Engineer: The site features a helix-borne tryptophan among hydrophobic side chains and lysines. The target is a pyridoxamine 5'-phosphate oxidase N-terminal domain-containing protein from candidate-phyla bacteria.

Target: MDSQELKSLVSNYLSTQKLMSLATFSDTPWIANLYYVHDSDLNLYFVSKAWREHSKAIDINPNVAVAIADSHQPIYLPQKGIQLHGTAQKIKSIKKLEWMFNMWNKLITEGQGEKMEDPKKFIDAAVSNVYKISPKRIKFFNTQLWPKEQFQILDLAD

Starting minibinder, 66 residues: GYTLEQQEKLAKRAAKVAKEVLQEPKEAGEETDDEARDIAILFAIFVQSRLGLSHEFLLFFLRYLQ

The two are predicted to dock like this:
Amino acid sequence: MDSQELKSLVSNYLSTQKLMSLATFSDTPWIANLYYVHDSDLNLYFVSKAWREHSKAIDINPNVAVAIADSHQPIYLPQKGIQLHGTAQKIKSIKKLEWMFNMWNKLITEGQGEKMEDPKKFIDAAVSNVYKISPKRIKFFNTQLWPKEQFQILDLAD
Amino acid sequence: GYTLEQQEKLAKRAAKVAKEVLQEPKEAGEETDDEARDIAILFAIFVQSRLGLSHEFLLFFLRYLQ
């Protein structure tokens, strides 16, 4: 299958799901269920507190794995799901605070709500960290499209 | 709360705002397209959290950001 076609199929599937199971490893494996979104390059983004087990593990070892599937998927219908591995990194830059502050105030000026007048309040409100997972290899299971092979592999990293 | 239609309209506005701010000239160290996309996603997540929007807001935002 053409890699761009497979990438589109994966992107479409990711859009149908909300939760991922994120596996991390430092001294021991850990797993967490986290809401995610994805971008056009299939990077995954999630929000979490710095003191969570998976957050601390990522600080030590950025290598992660992810599984995504519908937990209510009926066994008698075609099966779909994602398995991947890649790296996770914290998205963090004090330089970006001014841009976030400006975007928020511009959005609220055109709509409802109060502007934030103090950048320090914006930092306090952003207690959680945002993480980006860059996939290296994705297995997309789809027994409707591939009844015999069951999955296709998309390689994204060098 | 916000209906799905209201969230889609807000996501479209938020994506427009993100594009406008992130495409403006910056001082030395102008960001790459990858960094701009990361910042836009950070913004959307903050908006979702602050306004109590559903996950669908983020999906709409990403659609309009592209």

Analyst: Every structure and outcome here is computed, and none has been tested experimentally.

Engineer: What does p.Val17Phe do in the binder's first helix?

Analyst: Predicted affinity is lower. Val17 rests against target Met103, Lys106 and Leu107. A ring may be too bulky there, though the variant has no reliable pose to confirm it.

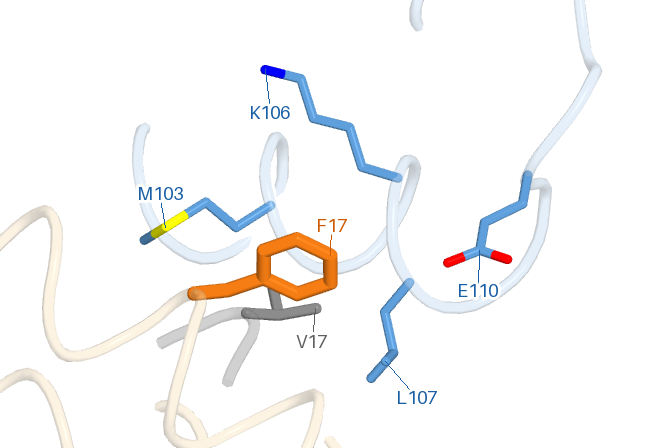
Binder p.Val17Phe, old side chain gray and new orange, with target Met103, Lys106 and Leu107 in blue. In every panel, a dashed line is a polar contact in that particular model; the text goes by what most predictions agree on, which may be fewer bonds.

Engineer: And p.Asp38Tyr, in helix 2?

Analyst: The modelled interaction gets weaker. Asp38 forms a salt bridge with target Lys132 and a hydrogen bond to target Tyr45. Tyrosine's placement is uncertain, but losing the negative charge is a plausible cost.

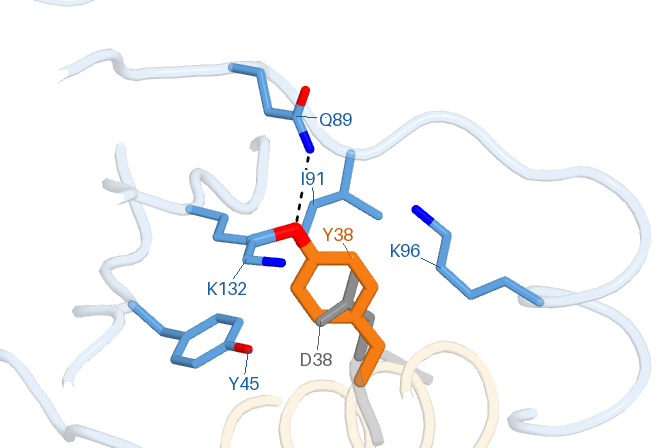
Binder p.Asp38Tyr with target Tyr45, Ile91 and Lys132.

Engineer: How about p.His55Asp, in helix 3?

Analyst: Predicted affinity is far lower. His55 lies against target Lys18 and hydrogen-bonds to the backbone of target Tyr36. Aspartate may be unable to replace that bond, although its position is unresolved.

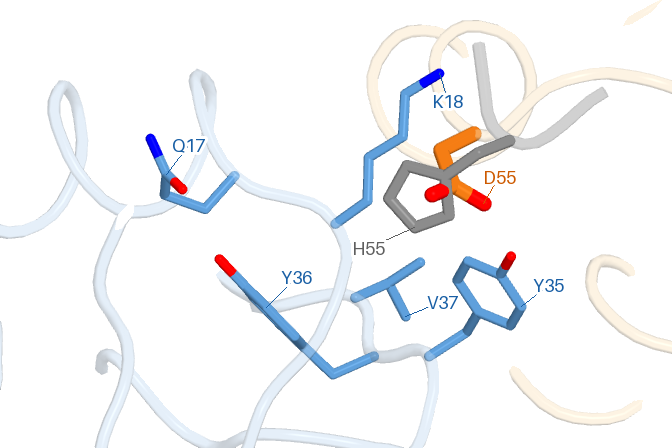
Binder p.His55Asp with target Lys18, Tyr35 and Tyr36.

Engineer: What about p.Val21Ala in helix 1 with p.Arg37Lys in helix 2?

Analyst: Predicted affinity is about the same, so neither is kept. Ala21 still meets target Met103, though binder Leu22 no longer does. Arg37 forms salt bridges with target Asp39 and Asp41; lysine keeps the latter, which may suffice.

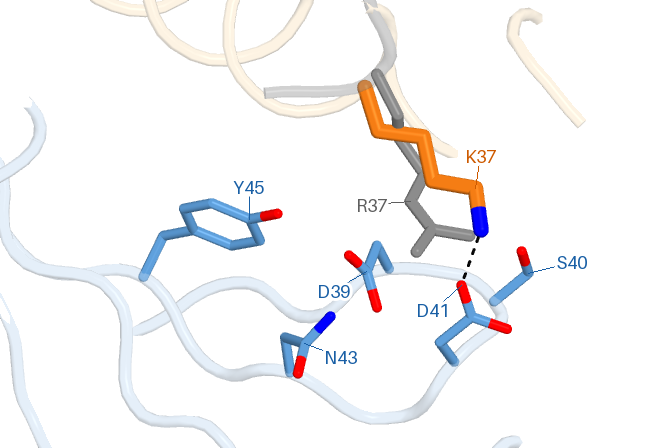
Binder p.Arg37Lys with target Asp39 and Asp41.

Engineer: And p.His55Ile with p.Gln66Tyr, at the binder's C-terminus?

Analyst: The modelled interaction weakens, and no dependable pose emerges. Gln66 only grazes target Ser40, whereas His55 makes a hydrogen bond that isoleucine's side chain cannot. That suggests position 55, but the trial doesn't separate the substitutions.

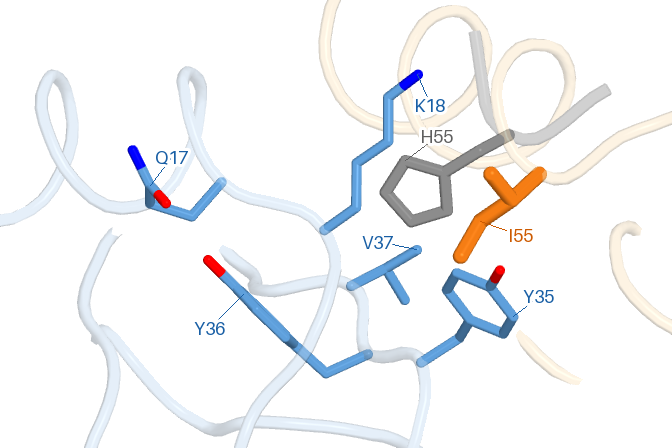
Binder p.His55Ile with target Lys18, Tyr35 and Tyr36.

Engineer: What happens with p.Ile39Val, in helix 2?

Analyst: Predicted affinity holds level. Valine keeps isoleucine's contact with target Lys96 and adds target Trp99, while binder Ala18 meets target Met103. The added contacts bring no evident benefit, and isoleucine stays.

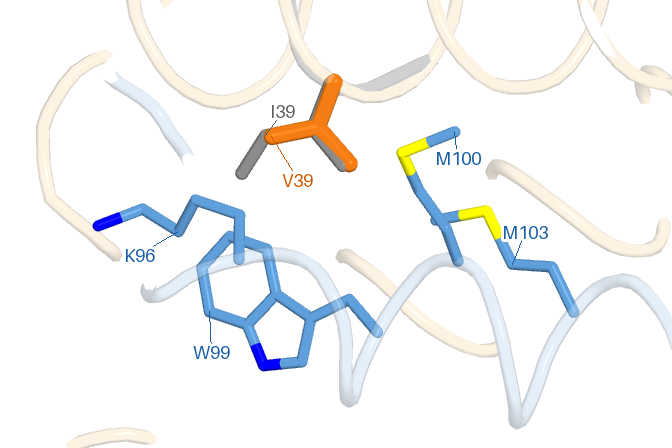
Binder p.Ile39Val with target Lys96 and Trp99.

Engineer: Further along that helix, p.Phe46Met?

Analyst: It lowers predicted affinity. Phe46 nestles against target Trp104, Met116 and Phe122. Methionine cannot be placed confidently, but a flexible chain probably suits this aromatic patch less than a flat ring does.

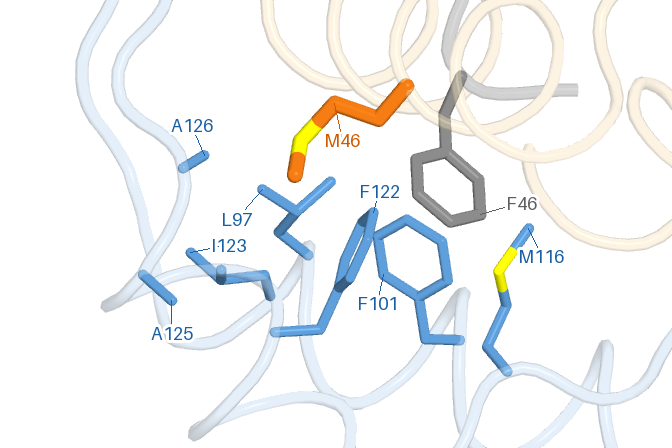
Binder p.Phe46Met with target Met116 and Phe122.

Engineer: How do p.Ile41Val in helix 2 and p.Leu62Met in helix 3 fare together?

Analyst: The modelled interaction gets stronger, and this becomes the working design. Val41 still touches target Tyr45, while Met62 keeps target Val37 and also reaches target Asp39. Binder Leu59 replaces Leu58 against that valine; binder Asp38 loses its hydrogen bond, and His55 leaves target Lys18. The helices may settle better on the target's strands, but neither substitution can take sole credit.

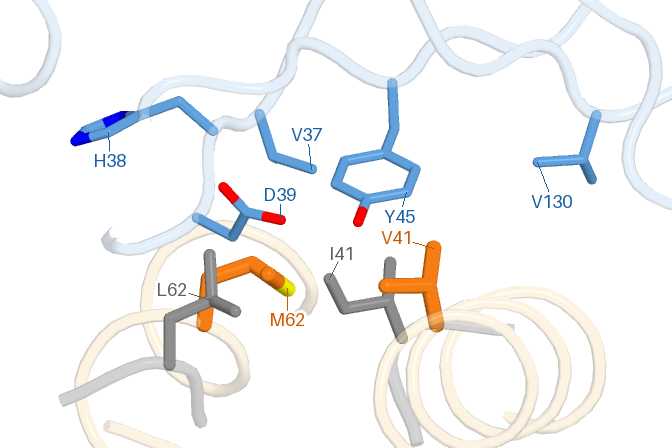
Binder p.Leu62Met and p.Ile41Val with target Val37, Asp39 and Tyr45.

Engineer: From there, p.Ala18Val in helix 1 with p.Leu42Met in helix 2?

Analyst: Predicted affinity is essentially unchanged, so both are dropped. Ala18 brushes target Met103, while valine finds no lasting partner. Leu42 touches target Ile91, Met100 and Val130; methionine retains only Ile91. The contacts don't explain why these losses are tolerated.

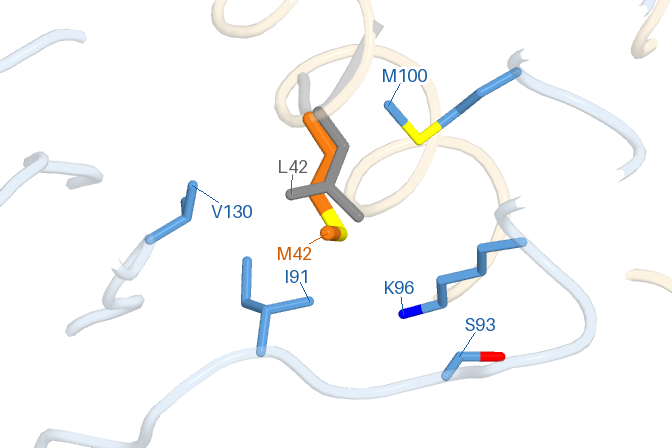
Binder p.Leu42Met with target Ile91, Met100 and Val130.

Engineer: What about p.Glu31Leu, in the loop after helix 1?

Analyst: Predicted affinity is higher, and Leu31 joins the working design. Glutamate only skims target Trp99, whereas leucine packs against it, as binder Pro25 now does. A nonpolar side chain likely suits the indole ring better than a carboxylate.

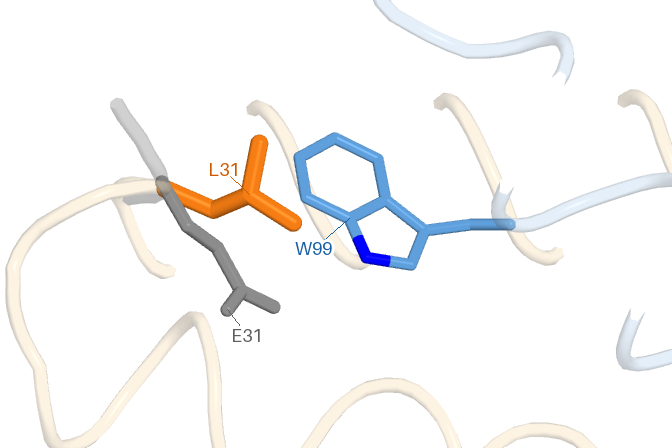
Binder p.Glu31Leu with target Trp99.

Engineer: And p.Ile39Leu?

Analyst: The modelled interaction is about as strong as before, so isoleucine remains. Leucine keeps target Lys96 and Trp99 and adds target Met100. The aliphatic residues tried here seem interchangeable.

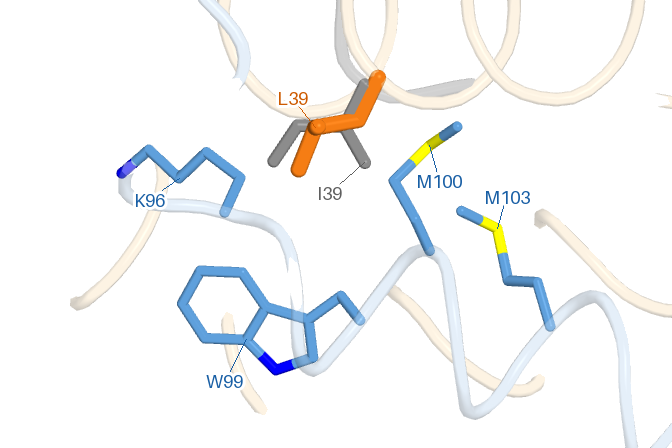
Binder p.Ile39Leu with target Lys96, Trp99 and Met100.

Engineer: What comes of p.Leu31Lys with p.Ile39Asn?

Analyst: Lower predicted affinity. Lys31 still touches target Trp99, but Asn39 keeps only target Lys96, and binder Pro25 also leaves the tryptophan. Poorer nonpolar cover of the ring may be responsible, through either substitution or both.

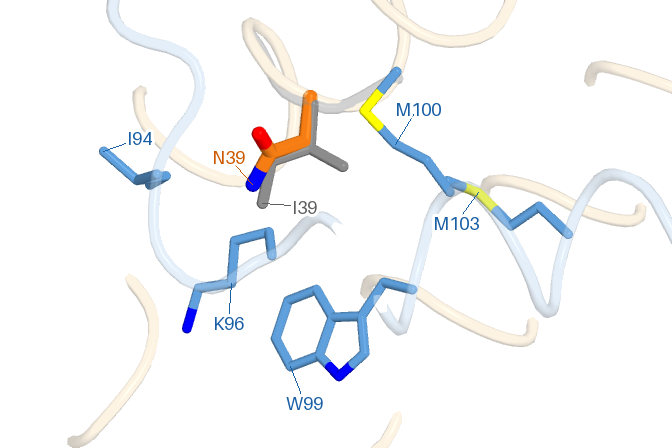
Binder p.Ile39Asn with target Lys96 and Trp99.

Engineer: In helix 3, p.Met62Lys?

Analyst: The modelled interaction gets much weaker. Lysine gives up target Val37 and Asp39 to hydrogen-bond with target His38, and binder His55 loses target Tyr35. Binder Asp38 regains its hydrogen bond, but polar gains apparently cannot replace the packing that leucine or methionine supplies.

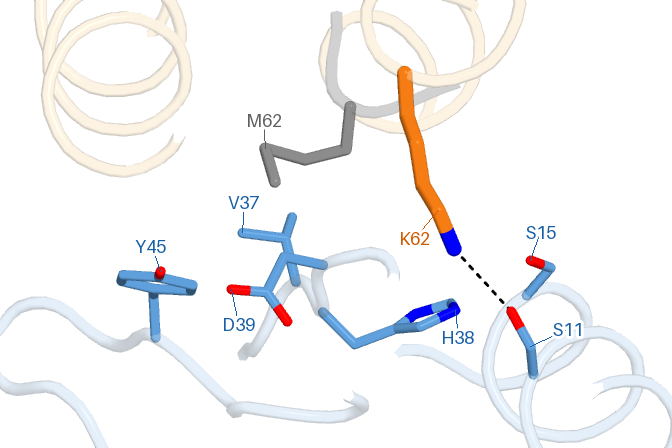
Binder p.Met62Lys with target Val37, His38 and Asp39.

Engineer: How about p.Leu10Met in helix 1 with p.Glu35Tyr in helix 2?

Analyst: Predicted affinity hardly moves, and neither is carried forward. Position 10 loses target Leu107. Binder position 35, previously without a steady partner, hydrogen-bonds to target Ser93 and the backbone of target Lys92. Gain and loss may cancel, or both may be minor.

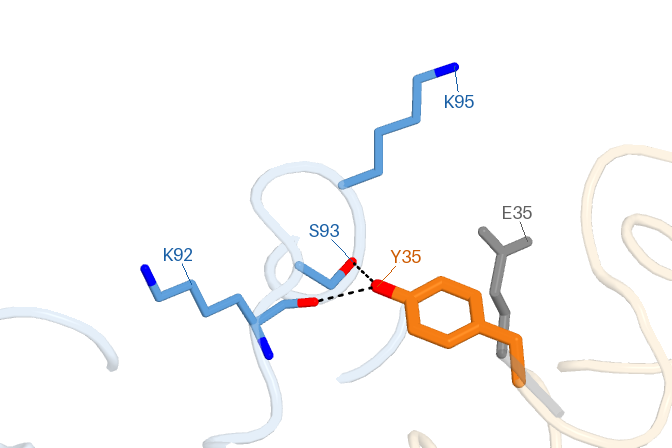
Binder p.Glu35Tyr with target Lys92 and Ser93.

Engineer: What does p.Ile39Tyr do?

Analyst: It raises predicted affinity and enters the working design. Isoleucine touches target Lys96 and Trp99; tyrosine lies against target Ile94, Lys95 and Trp99 and hydrogen-bonds to the Lys95 backbone. Binder Glu30 also engages target Lys95, Lys96 and Trp99. Tyrosine's reach and hydroxyl may provide what valine and leucine cannot.

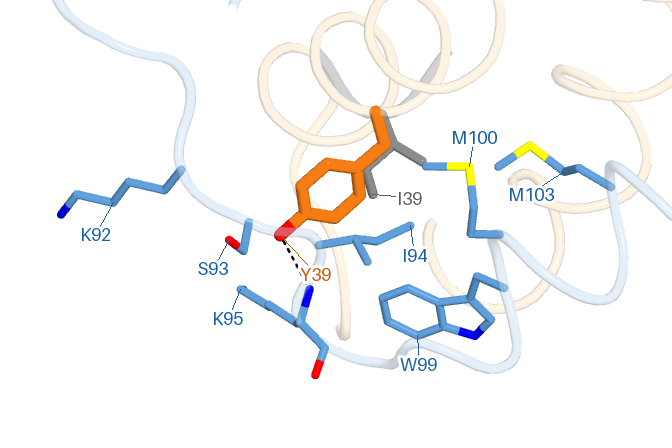
Binder p.Ile39Tyr with target Ile94, Lys95 and Trp99.

Engineer: And p.Val17Ile with p.His55Pro?

Analyst: Predicted affinity is far lower. Ile17 keeps valine's partners, although binder Glu20 loses its salt bridge to target Lys106. Pro55 scarcely reaches target Tyr35 and lacks histidine's bond to target Tyr36. Proline, which can also distort helices, is the likelier cause, but isn't tested alone.

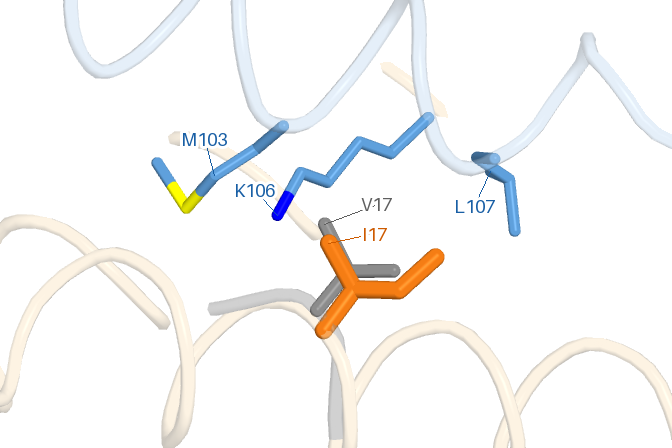
Binder p.Val17Ile with target Met103, Lys106 and Leu107.

Engineer: What about p.Pro25Ile, in helix 1?

Analyst: The modelled interaction stays much the same, so proline is retained. Either residue contacts target Trp99, while binder Leu22 loses that contact in the variant. The larger side chain seems to offer no net advantage.

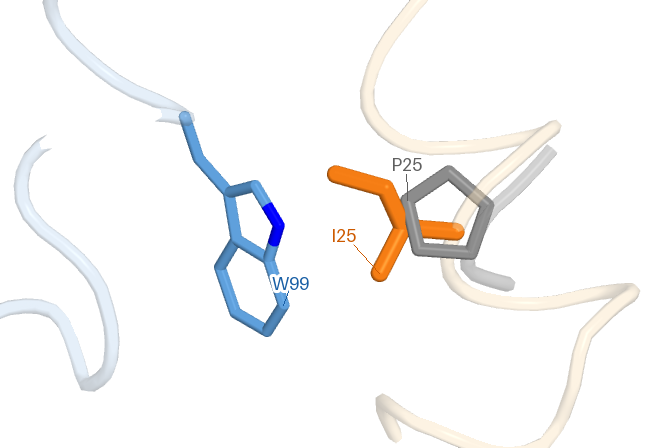
Binder p.Pro25Ile with target Trp99.

Engineer: Which design ranks highest overall?

Analyst: The one carrying p.Glu31Leu, p.Ile39Tyr, p.Ile41Val and p.Leu62Met. Its predicted affinity is far higher than the starting design's, and its interface is confidently modelled.

Its sequence: GYTLEQQEKLAKRAAKVAKEVLQEPKEAGELTDDEARDYAVLFAIFVQSRLGLSHEFLLFFMRYLQ

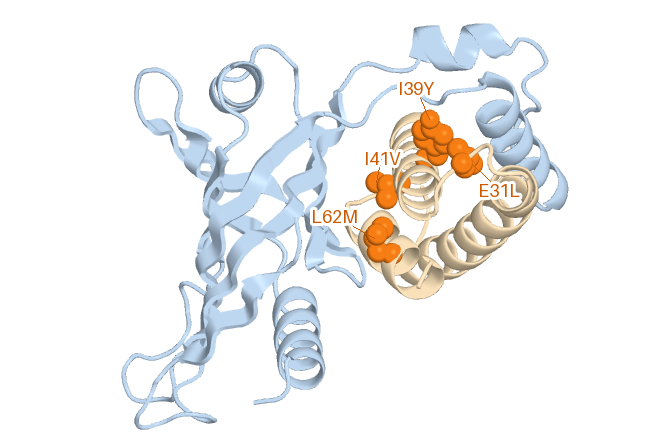
The final complex, target pale blue and binder pale orange, with side chains that differ from the start as orange spheres.

Engineer: So what does this target want from a binder?

Analyst: The predictions favor a hydrophobic center, with binder Phe43, Phe46, Val47 and Leu51 around target Trp104, and a compact Val17 against target Met103 and Leu107. Around target Trp99, they favor leucine at binder position 31 and tyrosine at 39. Along the target's strands and adjoining loops, they favor binder His55 for its hydrogen bond to the backbone, and the nonpolar pair Val41 and Met62. Charges are matched too: binder Asp38 faces target Lys132, and a basic residue at binder position 37 faces target Asp41.

The changes to avoid in the binder are phenylalanine at 17, tyrosine in place of the acid at 38, methionine in place of the ring at 46, lysine at 62, and lysine at 31 combined with asparagine at 39. Every variant that replaces His55 also has lower predicted affinity, though only aspartate is tried there alone.